User: The target is a DUF302 domain-containing protein from Bacillota.

Target sequence: MEMNYELKTDKSFDEAIKSIKEHLEKCKFGVLWELNFKNKLAEKGFEFGRDIQILEVCNPGNAFEVLGKNIEVAYFLPCKIVVYEKDDGMYIGMVRPQKLIELLGDDNLQRIATSIESDLKKAIQDASK

Starting nanobody: EVQLVESGGGLVQPGGSLRLSCAASGFTFSDYYMSWVRQAPGKGLEWIGEIGYFGSTWYNPSLKSLVTISRDNSKNTLYLQMNSLRAEDTATYYCTASKTQTVFDIDAMDYWGQGTTVTVSS

Folding the sequences together gives this model.
């Protein structure tokens, strides 16, 4: 099973970012923080030739629940969504929440992690179309 | 420059309803999370809720049944509908804007309005 879930999109970099933000809102994930790595590296004098945007996103209800069950989940929060350019096009993806939770070995988190992953997969699927 | 101007405050009887508006200018309204925050006399700031770029809302759980936040991006206007008002809802109500989600983080607000006062009294 792959650690990451990602889909290729025909959207441009900027349109993919707008689209994923829209579909994340539909499942109550807002954007806490974002970074354009190409621009950030250029500010520091490094020319990175590909578009890459990092979004740190949060559903506060989900975050409250998982931290209440196991505070060590904090090492994996907030959820990260990436929009980035590969040789063959633009991609939207994430590290799968279920894979991160497997690293903790806490069975109490499995149901909420499955639900979170399902919501995020749908957002990525809808945003990529 | 940037302005957030609240309106619609005033005196209202207990059990009543009130709708506040916030007119925004000087920035790209649709690129901002918009929020309502209130401050009762002699109390600290209390976050009411926020609305995202595309209309999704997040509310303070203690106020969720009493308030509805909406936005009209074509009019650069944020709204707060309050129902079943009680004396404890007497406060100054502020409109705020932030580039990102601010849920429970008042310090993340980029812009603040001047506030509008709501008094709930017989």
């Amino acid at each position: 099973m792959e650690m990451n879930y990602e889909l290729k999109t025909d959207k441009s970099f900027d349109e993919a970012i707008k689209s994923i933000k829209e579909h994340l809102e539909k499942c109550k994930f807002g954007v806490l923080w974002e970074l354009n790595f190409k621009n950030k590296l250029a500010e520091k004098g490094f020319e990175f030739g590909r578009d890459i945007q990092i979004l740190e996103v949060c559903n506060p209800g989900n975050a409250f629940e998982v931290l209440g069950k196991n505070i060590e989940v904090a090492y994996f929060l907030p959820c990260k969504i990436v929009v980035y350019e590969k040789d063959d096009g633009m991609y939207i993806g994430m590290v799968r929440p279920q894979k991160l939770i497997e690293l903790l070995g806490d069975d109490n988190l499995q149901r909420i992690a499955t639900s979170i992953e399902s919501d995020l997969k749908k957002a990525i699927q809808d945003a990529s179309k | 420059e940037v302005q957030l101007v609240e309106s619609g405050g005033g005196l209202v009887q207990p059990g009543g309803s009130l709708r506040l508006s916030c007119a925004a200018s000087g920035f790209t309204f649709s690129d901002y999370y918009m929020s309502w925050v209130r401050q009762a006399p002699g109390k600290g700031l209390e976050w009411i809720g926020e609305i995202g770029y595309f209309g999704s809302t997040w509310y303070n759980p203690s106020l969720k049944s009493l308030v509805t936040i909406s936005r009209d991006n074509s009019k650069n206007t944020l709204y707060l509908q309050m129902n079943s008002l009680r004396a404890e809802d007497t406060a100054t109500y502020y409109c705020t804007a932030s580039k990102t989600q601010t849920v429970f983080d008042i310090d993340a607000m980029d812009y603040w309005g001047q506030g509008t006062t709501v008094t709930v009294s017989s």

All structures and binding effects here are computed rather than measured.

In the first round, how would you describe the impact of the binder replacements F54H and S56R?

Reply: Strongly negative, the predictions say. In the binder's CDR2 loop, Phe54 lies against the target helix at Lys18, Lys21, Glu22 and Glu25, while Ser56 hydrogen-bonds to Glu25. The variant cannot be placed reliably on the target, so its contacts are unknown, and neither replacement can be blamed alone.

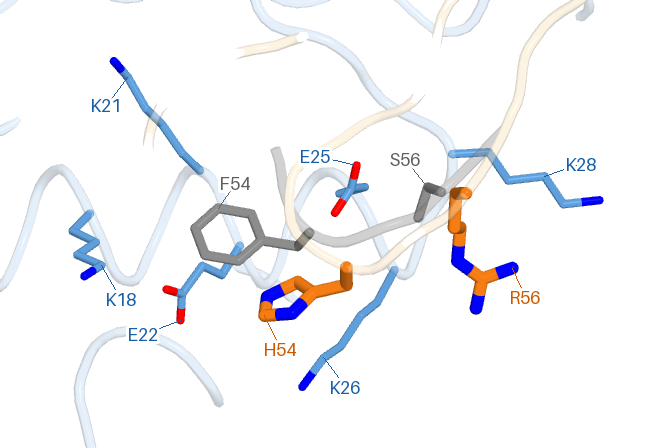
F54H and S56R near target Lys18, Lys21, Glu22 and Glu25, with old side chains gray, new ones orange and target residues blue. These views use one predicted model apiece and draw its polar contacts as dashes; the discussion ignores those that don't recur across predictions.

User: Back on the starting design, do V103L and D105N make the binder less effective?

Reply: No, it is predicted to be more effective, and this becomes the best design so far. In CDR3, Val103 touches only target Pro60, whereas leucine also reaches Leu32 and Cys58. Binder position 105 makes no lasting contact either way, so broader hydrophobic packing is the likelier cause, though this round does not separate the two.

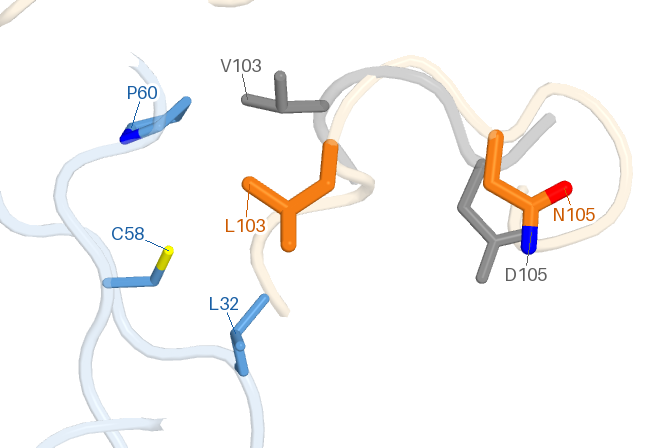
V103L and D105N, with target Leu32, Cys58 and Pro60.

User: Does adding G52R strengthen binding?

Reply: No, predicted binding gets much weaker, so the glycine stays. Gly52 in CDR2 only grazes target Glu25, and with arginine no dependable binding arrangement emerges. There may be too little room for a long side chain, even one opposite in charge to Glu25.

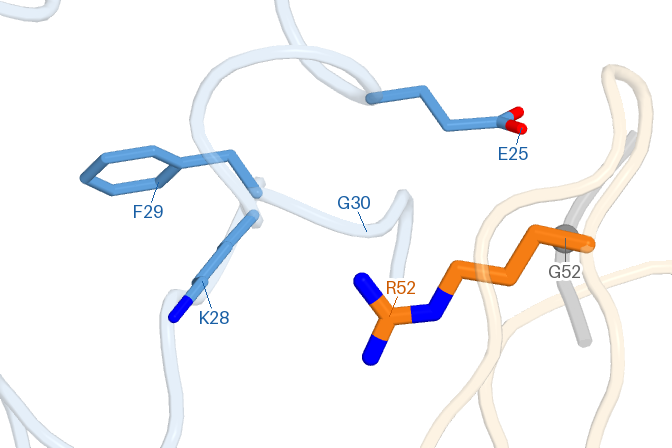
G52R, with target Glu25, Lys28, Phe29 and Gly30.

User: Gain, loss or no change from Q101M?

Reply: A predicted gain, which is carried forward. Gln101 in CDR3 rests on target Gly30 and Leu32 and shares a backbone hydrogen bond with Val31. Methionine preserves all this and extends to target Pro60. A flexible, nonpolar chain probably suits this hydrophobic patch better than a polar amide.

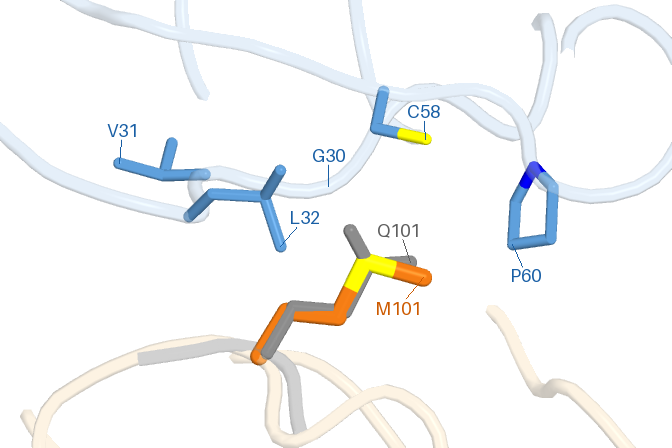
Q101M, with target Gly30, Val31, Leu32 and Pro60.

User: How would you describe the impact of M101F?

Reply: Negative, as modelled, so Met101 remains. Phenylalanine keeps methionine's contacts and adds packing against target Val31. However, the binder's neighboring Thr100 loses its own contact with Val31 and its hydrogen bond to the target's Leu32 backbone. The rigid ring may fit only at its neighbor's expense.

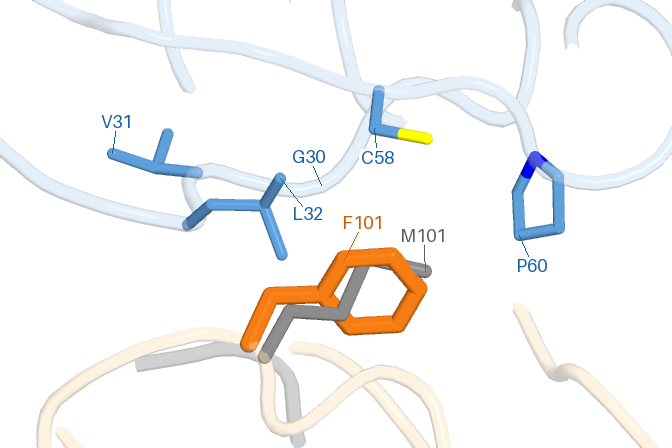
M101F, with target Gly30, Val31, Leu32 and Pro60.

User: Does L103V render the binder less effective?

Reply: Yes, it is computed to be less effective, and leucine is retained. Here Leu103 touches target Leu32 and Pro60, while valine reaches only Pro60. Binder Phe104 picks up contacts with target Leu32, Cys58 and Pro60, apparently without making up the difference. This supports leucine's part in the earlier gain.

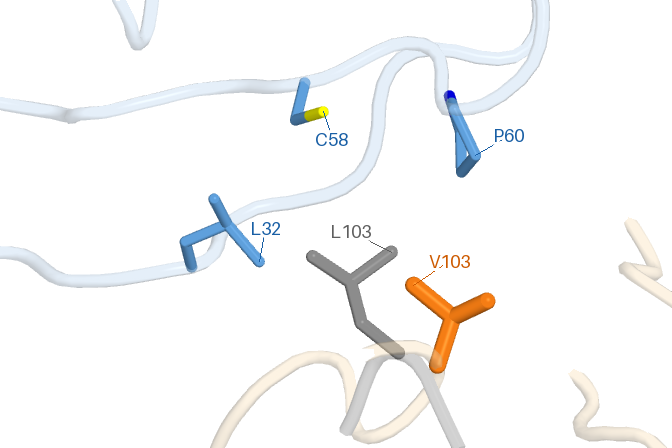
L103V, with target Leu32, Cys58 and Pro60.

User: Does S56A strengthen binding to the target?

Reply: Yes, predicted binding strengthens, and Ala56 joins the best design so far. Like serine, this CDR2 alanine sits against target Glu25 and hydrogen-bonds to it through its own backbone. It gives up serine's bond to the Glu25 backbone, so the contacts do not explain the gain. Perhaps that bond does not repay the cost of taking the hydroxyl out of water.

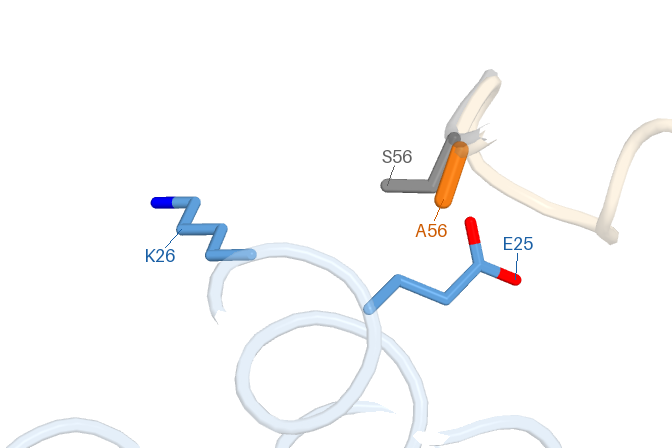
S56A, with target Glu25 and Lys26.

User: Gain, loss or no change from A56S, W58F, L103A and D107G together?

Reply: A large predicted loss, and none is kept. Trp58 in CDR2 covers target Lys28, Phe29, Gly30 and Pro60 and hydrogen-bonds to the Lys28 backbone. Phenylalanine lacks the ring NH and retains only the packing against Lys28 and Pro60. Binder Ala103 merely brushes target Leu32, Ser56 regains its bond to target Glu25, and position 107 stays off the interface. Lost hydrophobic coverage plausibly contributes, but no single replacement is isolated.

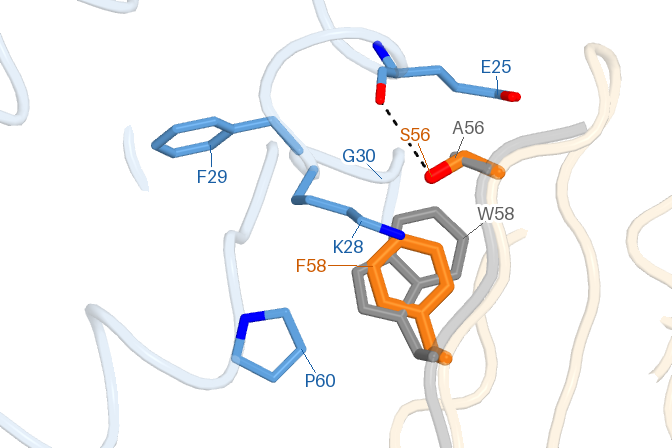
W58F and A56S, with target Glu25, Lys28, Gly30 and Pro60.

User: What is the impact of combining A56S, M101F, L103V and M109A?

Reply: Negative, by prediction, so the set is dropped. The first three each fare worse in single comparisons, and their contact patterns recur: Ser56 bonds to the target's Glu25 backbone, Phe101 gains target Val31 as binder Thr100 loses it, and Val103 cedes target Leu32 and Cys58 to binder Phe104. Neither residue at binder position 109 has a stable target contact.

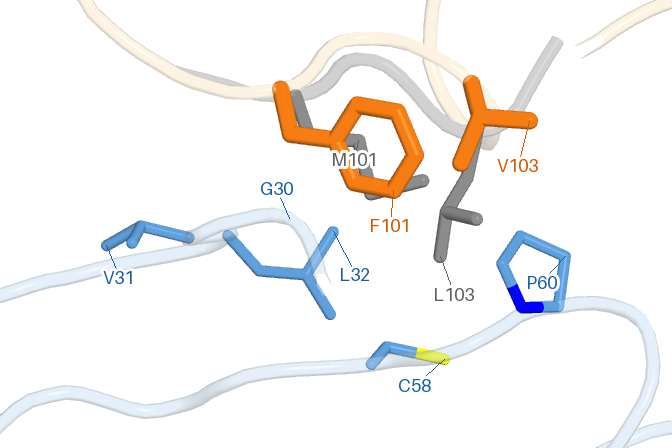
M101F and L103V, with target Val31, Leu32, Cys58 and Pro60.

User: Do Y53K, A56S, S98A and L103V make the binder less effective?

Reply: Yes, weaker binding is expected, and the best design so far stands. Tyr53 in CDR2 leans on target Lys21. Lysine keeps the backbone hydrogen bond to target Glu25 but brings a positive charge close to Lys21, where repulsion is plausible. Binder position 98 does not engage the target, but Ser56 and Val103 are already disfavored individually, so charge need not be the cause.

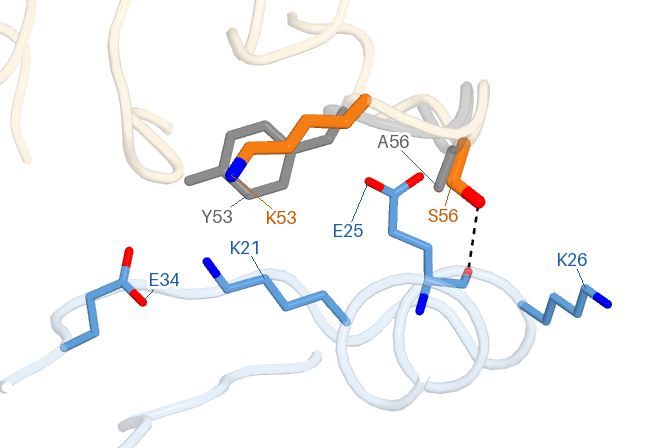
Y53K and A56S, with target Lys21 and Glu25.

User: Does W58Q alone strengthen binding?

Reply: No, modelled binding gets far weaker, so Trp58 stays. Glutamine holds none of tryptophan's contacts with target Lys28, Phe29, Gly30 and Pro60, and binder Thr57 also loses its backbone hydrogen bond to Lys28. Binder Met101 newly touches target Cys58, but that is no substitute. The broad indole ring seems both to cover this surface and to steady the adjacent backbone.

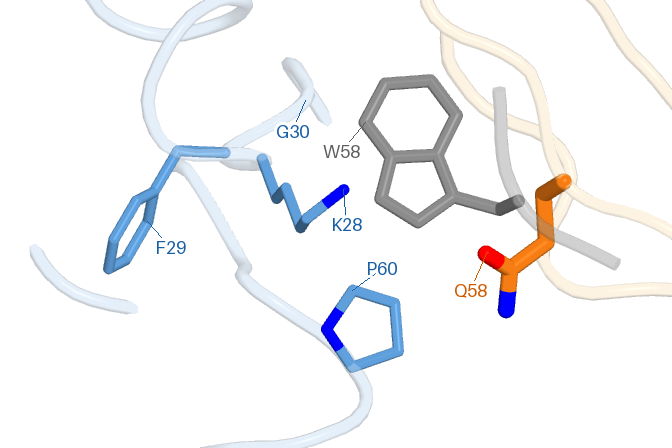
W58Q, with target Lys28, Phe29, Gly30 and Pro60.

User: Gain, loss or no change from Y53E, S98A, L103V and M109A?

Reply: A computed gain, and all four are carried forward. Glu53 keeps the backbone bond to target Glu25 and loses tyrosine's packing against Lys21. Its negative charge may suit that lysine's surroundings, although no salt bridge appears for it. Binder Ala98 and Ala109 make no persistent target contact.

Val103 again reaches only target Pro60, and binder Thr100 loses its bond to target Leu32. Meanwhile binder Trp58, Met101 and Phe104 gain contacts with target Glu25, Val31 and Leu32, respectively. Since L103V alone is unfavorable, the other replacements may offset it, but the credit belongs to the set.

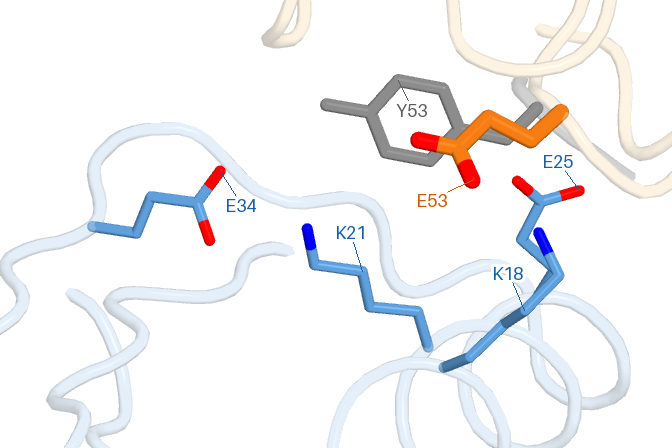
Y53E, with target Lys18, Lys21 and Glu25.

User: How would you describe the impact of Y33G, G55Y, W58Y and M101I?

Reply: Very negative in the predictions, and all are discarded. Tyr33 in CDR1 touches target Gly30 and hydrogen-bonds to the Val31 backbone, while glycine does neither. Tyr58 bonds to the target backbone at Gly30 instead of Lys28 and loses packing against Glu25 and Gly30. Ile101 no longer packs against target Val31 or Pro60, and Tyr55 simply keeps glycine's backbone bond to target Glu25. Thinner coverage of the target strand is a likely explanation.

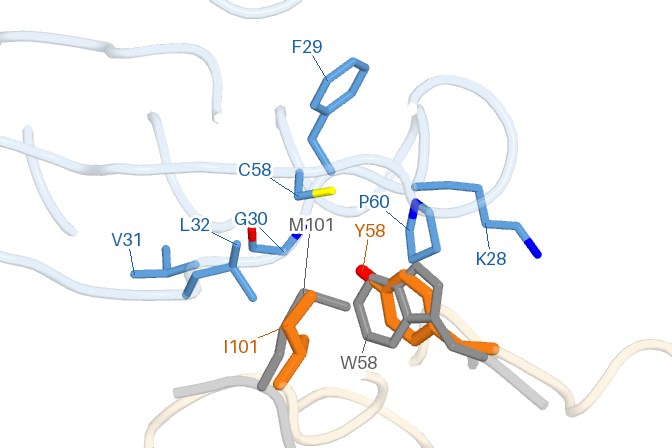
W58Y and M101I, with target Lys28, Gly30, Val31 and Pro60.

User: Do E53K, A56S, N105D and D107Y render the binder less effective?

Reply: Yes, less effective as modelled, so none is adopted. Lys53 again places like charge beside target Lys21, and binder Phe54 loses contact with target Lys18. Ser56 restores its bond to the target's Glu25 backbone, while binder positions 105 and 107 form no stable contacts. Repulsion fits both Lys53 rounds, but both also contain Ser56.

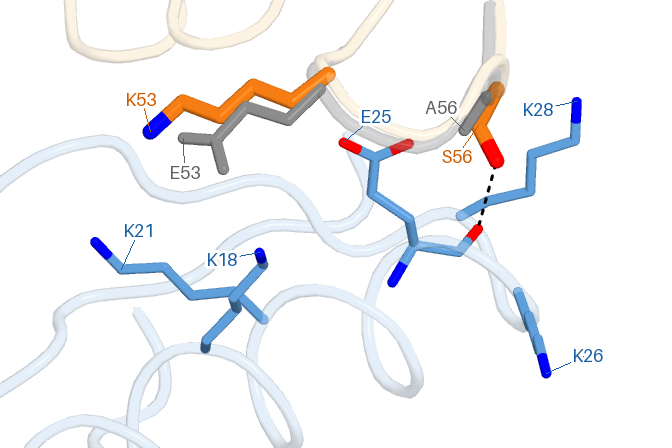
A56S and E53K, with target Lys18, Lys21 and Glu25.

User: Do F54V and F104M strengthen binding?

Reply: No, binding is predicted to weaken sharply, and both phenylalanines stay. Val54 still meets target Glu22 and Glu25 but falls short of Lys18 and Lys21. Met104 keeps target Leu32 and Pro60 but loses Cys58, and binder Trp58 slips off target Glu25. The rings probably span these surfaces better, though their separate contributions are unresolved.

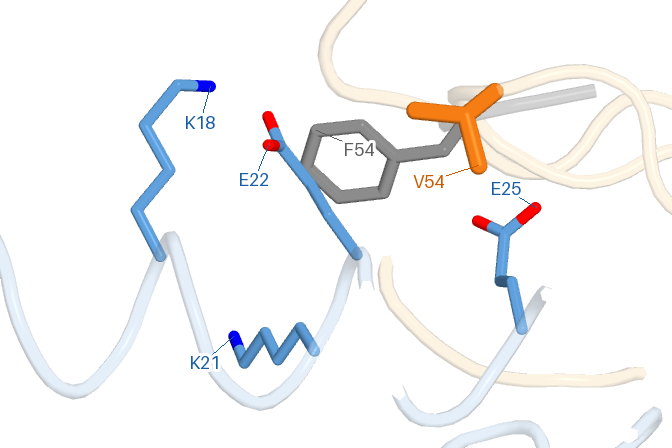
F54V, with target Lys18, Lys21, Glu22 and Glu25.

User: Gain, loss or no change from E53Y and M101G?

Reply: A large computed loss, so neither is kept. Tyr53 recovers its packing against target Lys21. Gly101 holds the backbone bond to target Val31 but loses all of methionine's packing. Binder Tyr33 and Trp58 also lose contact with target Gly30 and Glu25, respectively, although binder Thr100 regains its bond to target Leu32. Uncovering the hydrophobic patch probably matters, and removing the negative charge may too.

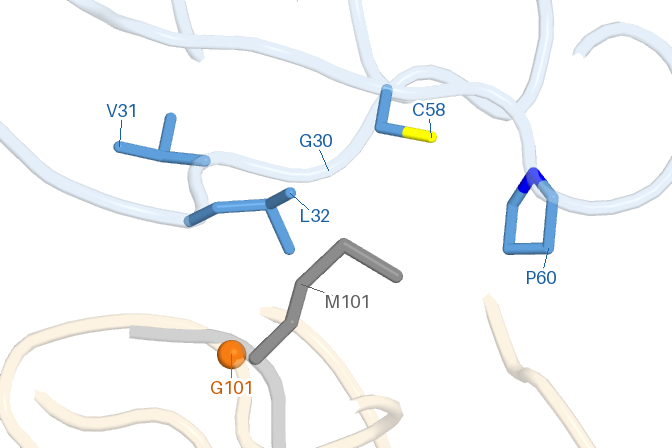
M101G, with target Gly30, Val31, Leu32 and Pro60.

User: Which design is best overall, and what does this target want from a binder?

Reply: The best comes from round twelve and differs from the start by Y53E, S56A, S98A, Q101M, D105N and M109A. It is predicted to bind far better than the start, with a confidently modelled interface.

Final sequence: EVQLVESGGGLVQPGGSLRLSCAASGFTFSDYYMSWVRQAPGKGLEWIGEIGEFGATWYNPSLKSLVTISRDNSKNTLYLQMNSLRAEDTATYYCTAAKTMTVFNIDAADYWGQGTTVTVSS

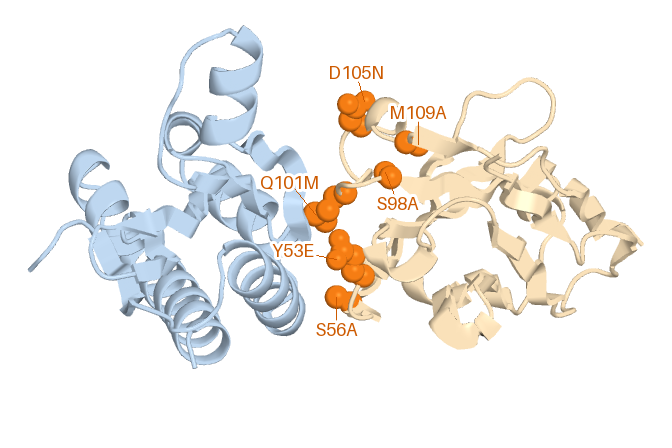
The final complex, with the target pale blue, the binder pale orange and side chains that differ from the start as orange spheres.

Along the target's Lys18 to Glu25 helix, the predictions favor a binder with aromatic Phe54 and small Gly52 and Ala56, while the CDR2 backbone hydrogen-bonds to Glu25. Negative charge also appears welcome: binder Asp31 forms a salt bridge with target Lys18, and Glu53 is favored as part of a combination.

Across the target's Lys28 to Leu32 stretch and its Cys58 and Pro60, they favor hydrophobic coverage and hydrogen bonds to the target backbone. The binder's broad Trp58 and flexible Met101 have the clearest support, accompanied by Tyr33, Thr100 and Phe104. Leucine is preferred at binder position 103 when compared alone, although the best design has valine.

The predictions argue against arginine at binder position 52, glutamine at 58 and phenylalanine at 101. Less directly, they disfavor lysine at 53 and shrinking the side chains at 33, 54 or 101. An added contact or hydrogen bond does not by itself improve predicted binding, as the binder's Phe101 and Ser56 variants show.